# Mutating a nanobody against a Bacillota nucleotidyl transferase domain protein

The target is a polymerase nucleotidyl transferase domain-containing protein from Bacillota.

Target sequence: MDMSTKLDDLDNSIVYRIREYAEFFNRFKHVFLFGSILESNRVSNDIDVLVIYEEYSYKIMDDLGIFINELEKETGIIIDATVLSVEEEEETEFLERIKPRYLKLK

Starting nanobody, numbered sequentially rather than by an antibody scheme: QVQLVESGGGLVQPGGSLRLSCVDSRSISSIRFANWYRQAPGKERELVAALNSRGITDYADSVKGRFTISRDNAKNTVYLQMRDLKPEDTAVYYCNLYPTPRVTSAPWGQGTQVTVSS

Co-folded model of the target and the binder:
């Protein structure tokens, strides 16, 4: 399987829009794209996004709702968000387990 | 289809207390995120209390020190303990429970009415 992770290889309007929206949410420490959307020649039924937060705030769930709803309106594709704290990602080694099949958006 | 049931609302005098309950009849697994929202007539729904799987809580400024969110794993129930209630706390209260780290849109329940009469 081709393990290309270059942004230029994934430069389409959907990826670019997700990056743009992710930048508006300061409470998202990191945002990654993963799953089938990163595979060449595949039709994706949903978009897998990993959101990592550092400090828990009651506002994080509102931010996630806005993020998901706006992207679904713009793309017409279901957004499937996995949400972990920095500590939870470290404990589960989530990124290490999906490596190298992820793209960092912020 | 409805998986969440809010209860415990009622009519109470200013300064009084109520404990709201939120039960997810489908879920037996751990709750990773739990939230309480409220909506007063003519206003937007606002989040007032939140709790994550690590037990960390946070609150809107308007309820800090008066409201406490908590969880009983044995009963698969999340509570909102409200103390020192004020007329501005009058609203329908809703909960959301997320049993996994995956977050998608979820339907709202019917809520439970809290009325604080002066």
């Amino acid at each position: 399987m081709d393990m290309s992770t270059k942004l230029d290889d994934l430069d389409n309007s959907i990826v670019y829009r997700i990056r743009e929206y992710a930048e508006f949410f300061n409470r998202f420490k990191h945002v990654f794209l993963f799953g089938s959307i990163l595979e060449s020649n595949r039709v994706s039924n949903d978009i897998d996004v990993l959101v990592i937060y550092e400090e828990y705030s009651y506002k994080i769930m509102d931010d996630l709702g806005i993020f998901i709803n706006e992207l679904e309106k713009e793309t017409g594709i279901i957004i499937d968000a996995t949400v972990l704290s920095v500590e939870e990602e470290e404990e589960t080694e989530f990124l290490e387990r999906i490596k190298p099949r992820y793209l960092k958006l912020k | 289809q409805v998986q969440l049931v809010e209860s415990g609302g009622g009519l109470v005098q200013p300064g009084g207390s109520l404990r709201l309950s939120c039960v997810d009849s489908r879920s037996i697994s751990s709750i990773r995120f739990a939230n309480w929202y409220r909506q007063a007539p003519g206003k937007e729904r606002e989040l007032v209390a939140a709790l994550n799987s690590r037990g960390i809580t946070d609150y809107a400024d308007s309820v800090k020190g008066r409201f406490t969110i908590s969880r009983d794993n044995a009963k698969n129930t999340v509570y909102l303990q409200m103390r020192d209630l004020k007329p501005e706390d009058t609203a329908v209260y809703y909960c959301n429970l997320y049993p996994t780290p995956r977050v998608t849109s979820a339907p709202w329940g019917q809520g439970t009415q809290v009325t604080v009469s002066s």

All structures and outcomes here are computational predictions, not measurements.

## Trial 1: Tyr59 to Trp

Tyr59, in the binder's CDR2 loop, only grazes target Tyr58. With Trp in its place, the design ranks lower than the starting nanobody, which remains the incumbent, or best design so far. No reliable bound structure emerges, and the faint original contact does not explain the loss.

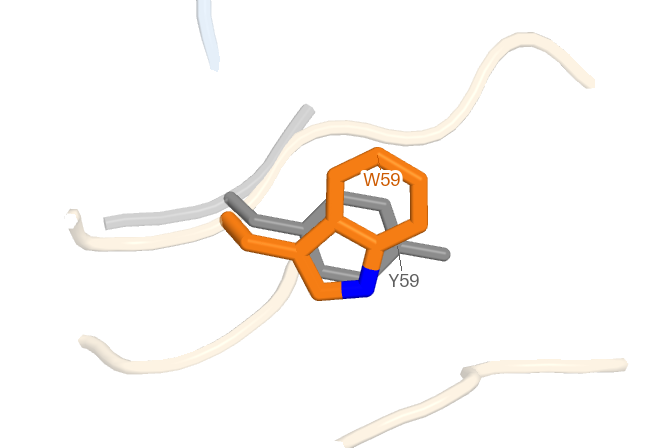
Tyr59 to Trp, with the old side chain gray and the new one orange; target residues, blue in other close-ups, are too distant to appear. Only one of the repeated predictions is pictured each time, with dashes for its possible hydrogen bonds; only those that persist from model to model count as bonds in the text.

## Trial 2: Arg54 to Ala, Ile56 to Arg, Ala106 to Gly

In CDR2, Arg54 forms a salt bridge with target Glu91 and Ile56 rests against target Tyr56, while CDR3's Ala106 has no steady partner. Changing them to Ala, Arg and Gly, respectively, is predicted to be damaging. The binding geometry is uncertain. Losing the charge pair or the nonpolar contact could be responsible.

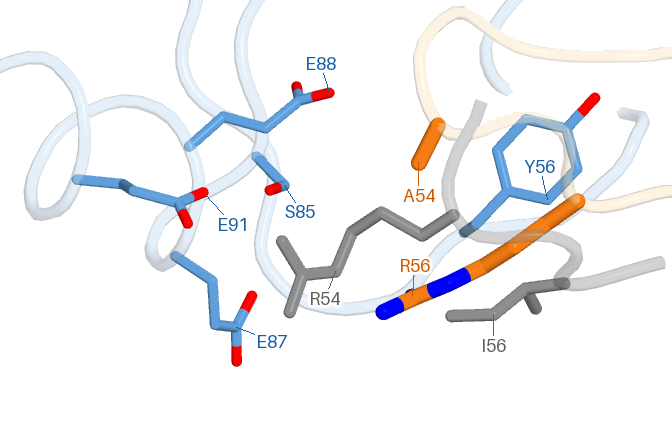
Arg54 to Ala and Ile56 to Arg, with target residues including Tyr56 and Glu91.

## Trial 3: Ser53 to Gly, Arg54 to Tyr, Val103 to Ala

Binder Ser53 hydrogen-bonds to target Glu88, and Arg54 pairs with target Glu91. CDR3's Val103 lies against target Met61 and Val83 and bonds backbone to backbone with target Ala81. The Gly, Tyr and Ala variant is expected to be a weaker binder. It cannot be placed confidently, and polar and hydrophobic losses are both plausible causes.

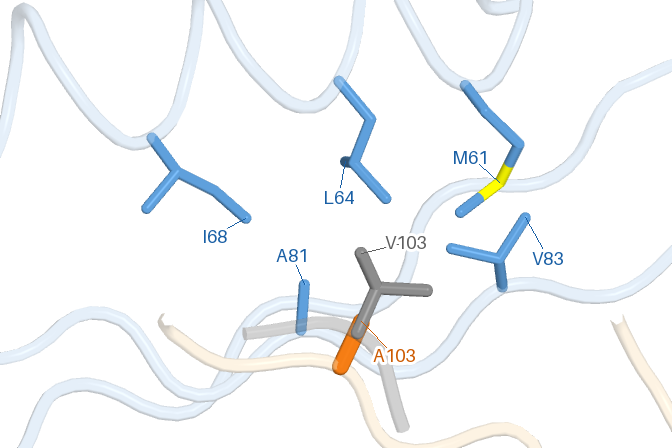
Val103 to Ala, with target Met61, Leu64, Ile68, Ala81 and Val83.

## Trial 4: Thr104 to Lys

CDR3's Thr104 brushes Ile79 and Asp80 on a target strand. Lys here is predicted to be tolerated, ranking about level with the incumbent, and is not kept. It lies against target Asp80 and forms a salt bridge, which may only repay the cost of ordering and desolvating a long, charged side chain.

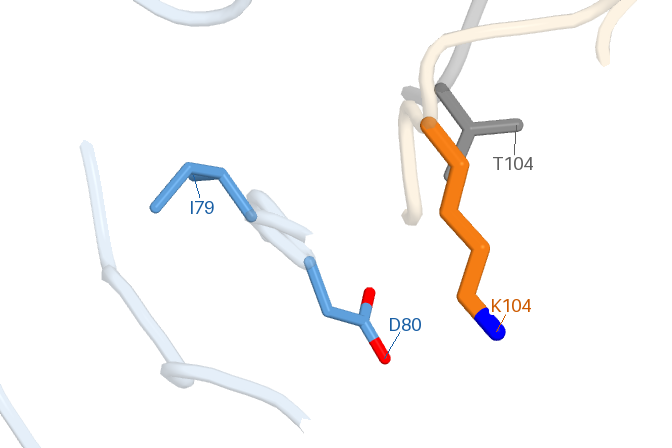
Thr104 to Lys, with target Ile79 and Asp80.

## Trial 5: Leu51 to Phe

Leu51 of CDR2 makes only glancing contact with target Tyr56. Substituting Phe is predicted to destabilize the complex. No dependable pose results; perhaps Leu helps shape the loop in a way that a rigid ring cannot.

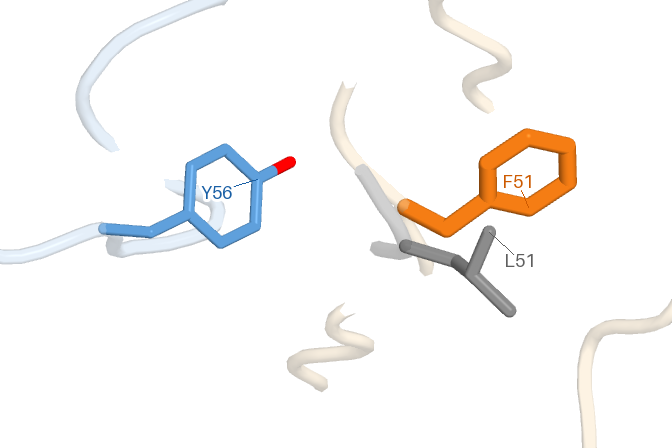
Leu51 to Phe, with target Tyr56.

## Trial 6: Asp58 to Tyr

The binder's Asp58, in CDR2, sits against target Ser57 and Tyr58 and hydrogen-bonds to the latter's backbone. Mutating it to Tyr is predicted to diminish binding. The new contacts are uncertain, but a compact carboxylate probably suits this loop-to-helix junction of the target better than a bulky ring.

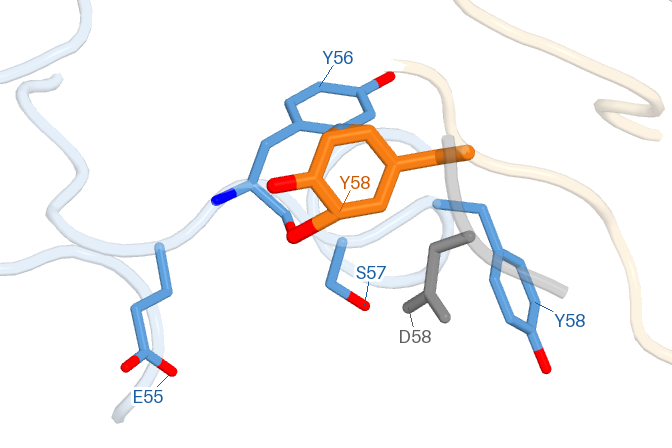
Binder Asp58 to Tyr, with target Glu55, Tyr56, Ser57 and Tyr58.

## Trial 7: Arg102 to Met

Arg102 in CDR3 forms a salt bridge with target Asp80. The Met variant ranks lower and has no convincing bound arrangement. Met is long and flexible like Arg but neutral, so the missing charge is a likely cause.

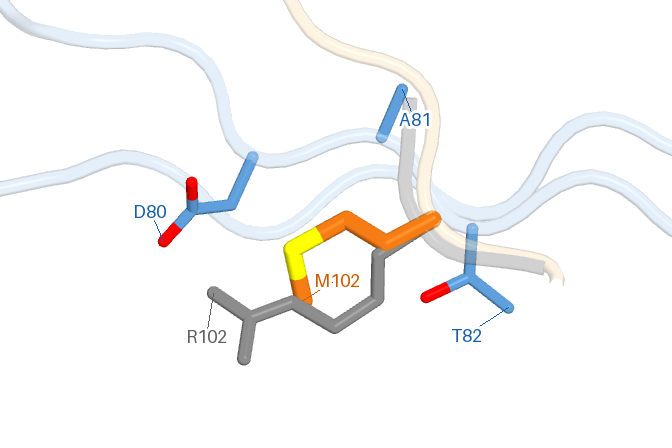
Arg102 to Met, with target Asp80, Ala81 and Thr82.

## Trial 8: Ser105 to Arg

CDR3's Ser105 has no consistent target contact in the incumbent. Changing it to Arg leaves predicted binding about the same, and the incumbent stays. Arg finds no steady partner either. Elsewhere, binder Arg102 gains packing against target Asp80, while binder Ile56 loses it against target Tyr56.

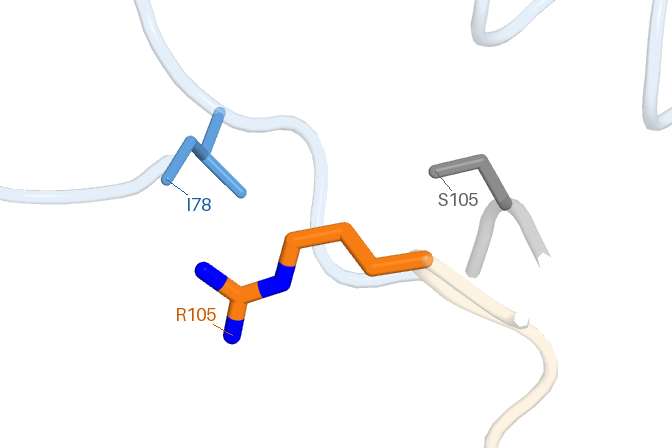
Ser105 to Arg, with target Ile78.

## Trial 9: Asn52 to Trp

Asn52 in CDR2 hydrogen-bonds to target Tyr53 and leans on target Tyr56. Trp at this position is predicted to be damaging. The complex is not modelled with confidence, but the large indole may simply not fit beside these rings.

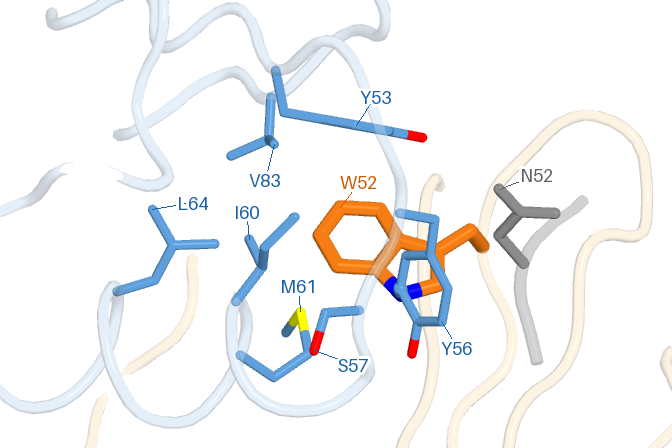
Asn52 to Trp, with target residues including Tyr53, Tyr56 and Met61.

## Trial 10: Pro101 to Ala

CDR3's Pro101 rests on target Thr82 and Leu84 and shares a backbone hydrogen bond with target Val83. The mutation to Ala is predicted to be advantageous, and this design becomes the incumbent.

Ala keeps the backbone bond but gives up the ring's packing, and binder Leu47 loses contact with target Asp62. These losses do not explain the gain, though a less constrained backbone might settle more easily along the target strand in this design.

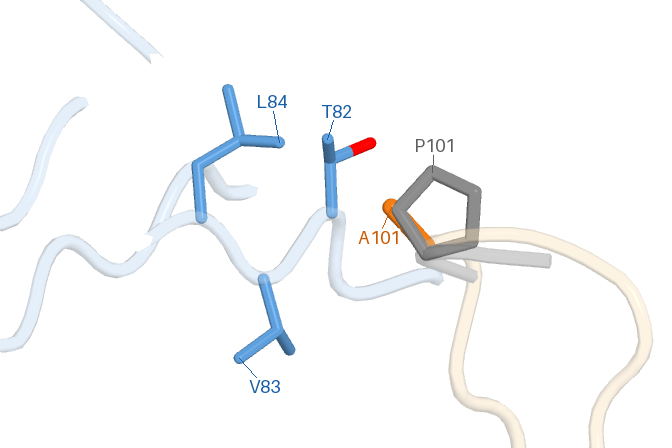
Pro101 to Ala, with target Thr82, Val83 and Leu84.

## Trial 11: Ser105 to Leu

In the new incumbent, binder Ser105 hydrogen-bonds to target Glu72. Replacing it with Leu is predicted to diminish binding sharply, and leaves no trustworthy pose. Leu cannot make that side-chain bond, but this alone hardly accounts for so large a drop.

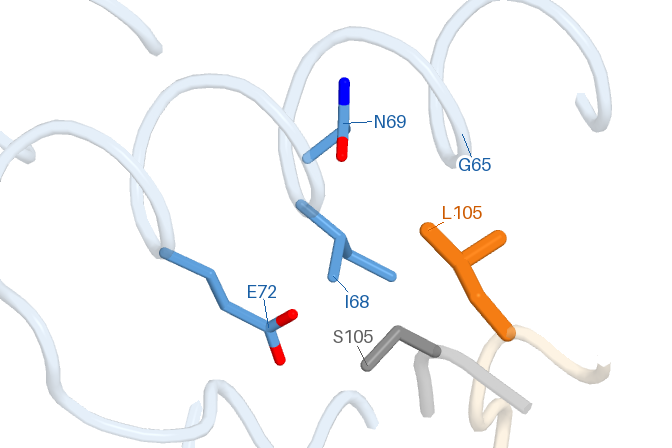
Ser105 to Leu, with target Gly65, Ile68, Asn69 and Glu72.

## Trial 12: Thr104 to Val

Binder Thr104 now sits against target Asp80. The Val variant is expected to be a weaker binder, with an uncertain placement. Val resembles Thr in shape but lacks the hydroxyl. Since Lys is tolerated in trial 4, the acidic neighbor may prefer polar company.

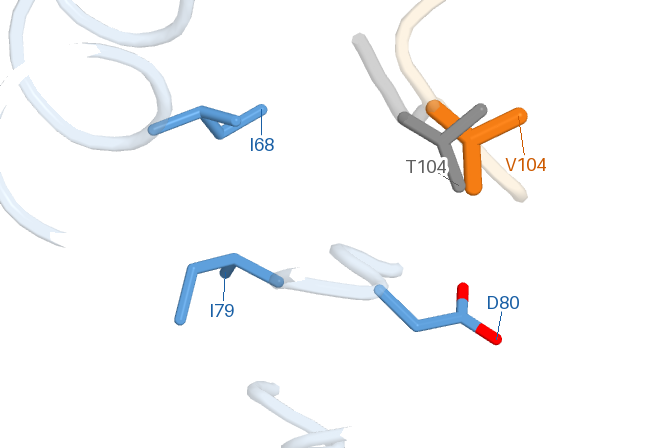
Thr104 to Val, with target Ile68, Ile79 and Asp80.

## Trial 13: Tyr59 to Phe, Arg102 to Lys, Thr104 to Ile

Binder Tyr59 skims target Tyr58, while Arg102 and Thr104 meet target Asp80 through a salt bridge and packing, respectively. With Phe, Lys and Ile installed, the design ranks far lower. Its contacts cannot be read reliably. A shorter cation and a nonpolar neighbor may serve target Asp80 poorly, though no single mutation can be blamed.

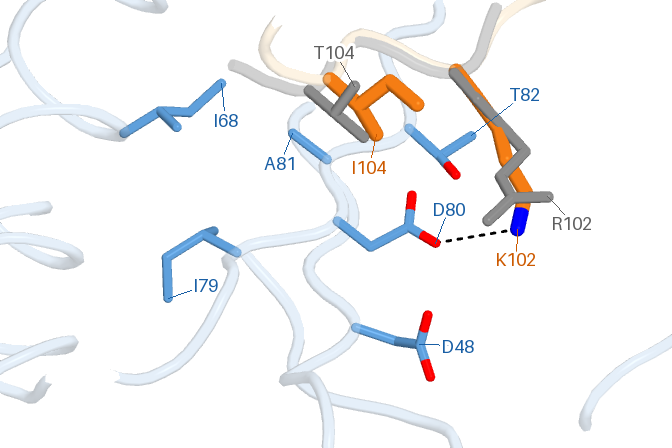
Arg102 to Lys and Thr104 to Ile, with target residues including Ile79, Asp80 and Thr82.

## Trial 14: Phe33 to Tyr, Leu51 to His, Ala101 to Pro

CDR1's Phe33 nestles among target Tyr56, Met61 and Val83. Binder Leu51 grazes target Tyr56, and Ala101 bonds to the backbone of target Val83. Introducing Tyr, His and Pro together is predicted to destabilize the complex severely, and no clear binding mode emerges. Added polarity near a hydrophobic patch may be costly, but the trial also reverses the gain of trial 10.

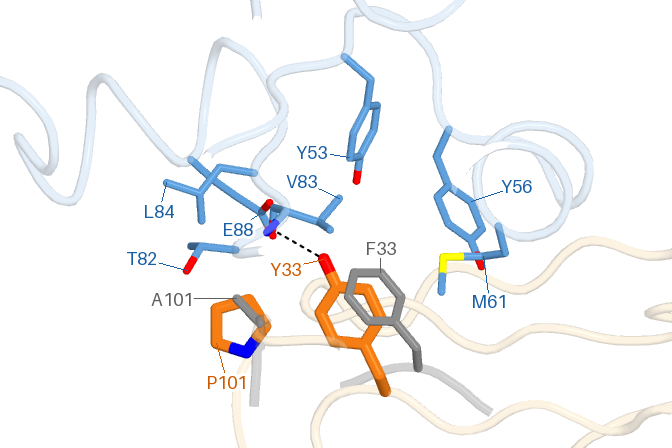
Phe33 to Tyr and Ala101 to Pro, with target residues including Tyr56, Met61 and Val83.

## Trial 15: Leu51 to Ile

Binder Leu51, still at the fringe of target Tyr56, becomes its isomer Ile. The design ranks lower. Ile makes the same faint contact, so the interface offers no explanation. As with Phe, altered packing within the binder is a possibility.

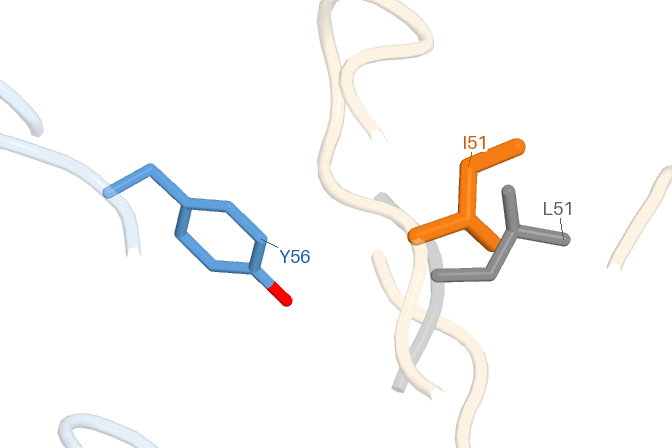
Leu51 to Ile, with target Tyr56.

## Trial 16: Arg32 to Tyr

Arg32 in CDR1 forms a salt bridge with target Glu88 and a hydrogen bond to the backbone of target Val83. Tyr here is predicted to boost binding, and it joins Ala101 in the incumbent.

Tyr32 hydrogen-bonds to target Glu88, so this helical residue can be engaged without a positive charge. Binder Leu47 regains its contact with target Asp62, and binder Asn52 its bond to target Tyr53. The stiffer side chain may help the whole nanobody seat better.

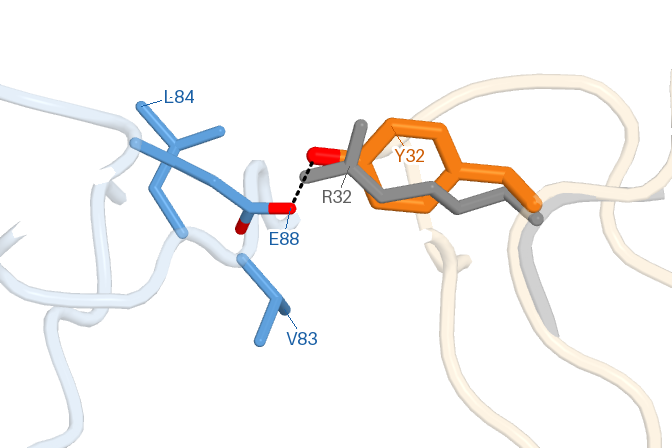
Arg32 to Tyr, with target Val83, Leu84 and Glu88.

## Trial 17: Ser105 to Leu

Binder Ser105, still bonded to target Glu72, again becomes Leu, now with Tyr32 present. The mutation is predicted to be tolerated, with no clear gain, and is not kept. Leu lies against Ile68 and Asn69 on a target helix, perhaps offsetting the lost bond. Only binder residue 32 differs from trial 11, so the effect evidently depends on the surrounding design.

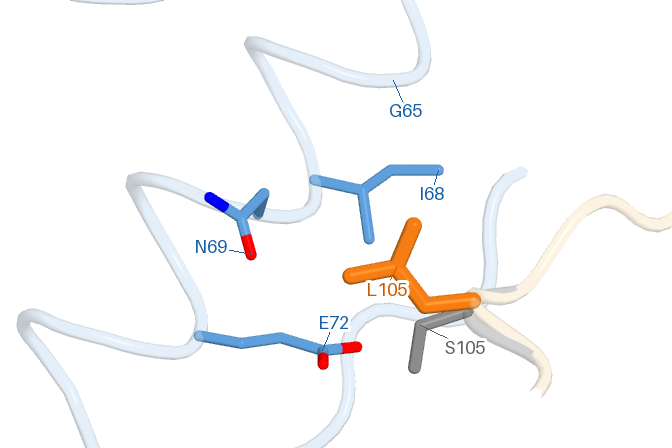
Ser105 to Leu, with target Gly65, Ile68, Asn69 and Glu72.

## Trial 18: Ala101 to Pro, Ser105 to Leu, Ala106 to Gly

In CDR3, Ala101 bonds to the backbone of target Val83, Ser105 bonds to target Glu72, and Ala106 has no steady contact. Changing them to Pro, Leu and Gly is predicted to stabilize the complex, and all three are kept.

Pro101 retains the backbone bond and touches target Leu84, while Leu105 covers target Gly65, Ile68 and Asn69. Binder Val103 reaches target Leu64, Leu47 gains a backbone hydrogen bond to target Tyr58, and Ala50 shifts from target Tyr58 to Met61. Binder Asn35 loses its contact with target Met61, and Asn52 its bond to target Tyr53.

Gly may give the loop freedom to seat both Pro and Leu. It is never tested alone, however, so the credit belongs to the combination.

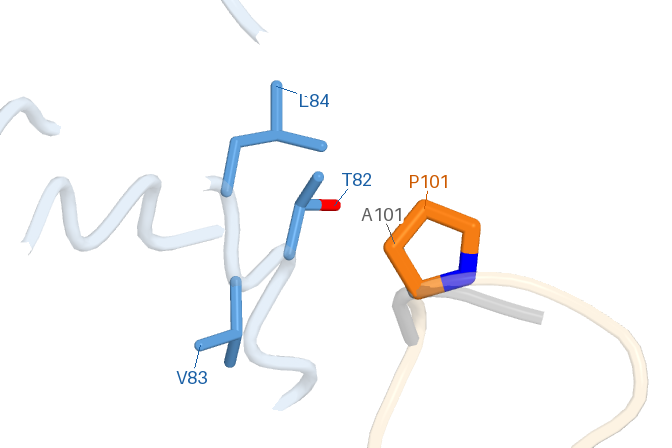
Ala101 to Pro, with target Thr82, Val83 and Leu84.

## The resulting design

The best design comes from trial 18 and ranks far higher than the start, with a confidently predicted interface. Its net mutations are Arg32 to Tyr, Ser105 to Leu and Ala106 to Gly.

Final sequence: QVQLVESGGGLVQPGGSLRLSCVDSRSISSIYFANWYRQAPGKERELVAALNSRGITDYADSVKGRFTISRDNAKNTVYLQMRDLKPEDTAVYYCNLYPTPRVTLGPWGQGTQVTVSS

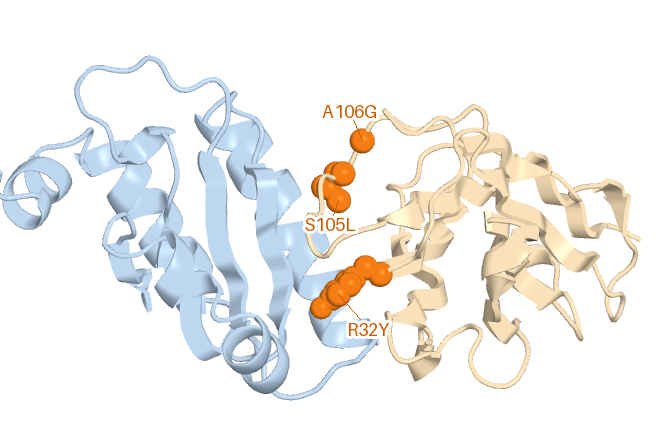
The final complex, with the target pale blue, the binder pale orange and side chains that differ from the start as orange spheres.

## What this target wants from a binder

The predictions favor a CDR3 whose backbone, at positions 101 and 103, pairs with the target strand at Val83 and Ala81. Its side chains supply Arg102 and a polar residue at 104 beside target Asp80, and hydrophobic Val103 against target Leu64 and Val83. Leu105 on the target helix is favored in company with Tyr32, Pro101 and Gly106.

In CDR1, the favored design has Tyr32 donating a hydrogen bond to target Glu88, and nonpolar Phe33 against target Tyr56, Met61 and Val83. In CDR2, it keeps Leu51 and the compact, polar Asn52 and Asp58 near target Tyr56 to Tyr58.

The predictions argue against larger aromatics at binder positions 51, 52, 58 and 59, a neutral residue at 102 and a nonpolar one at 104. They also caution against choosing residues 101 and 105 in isolation, since the outcome there shifts with the rest of the binder.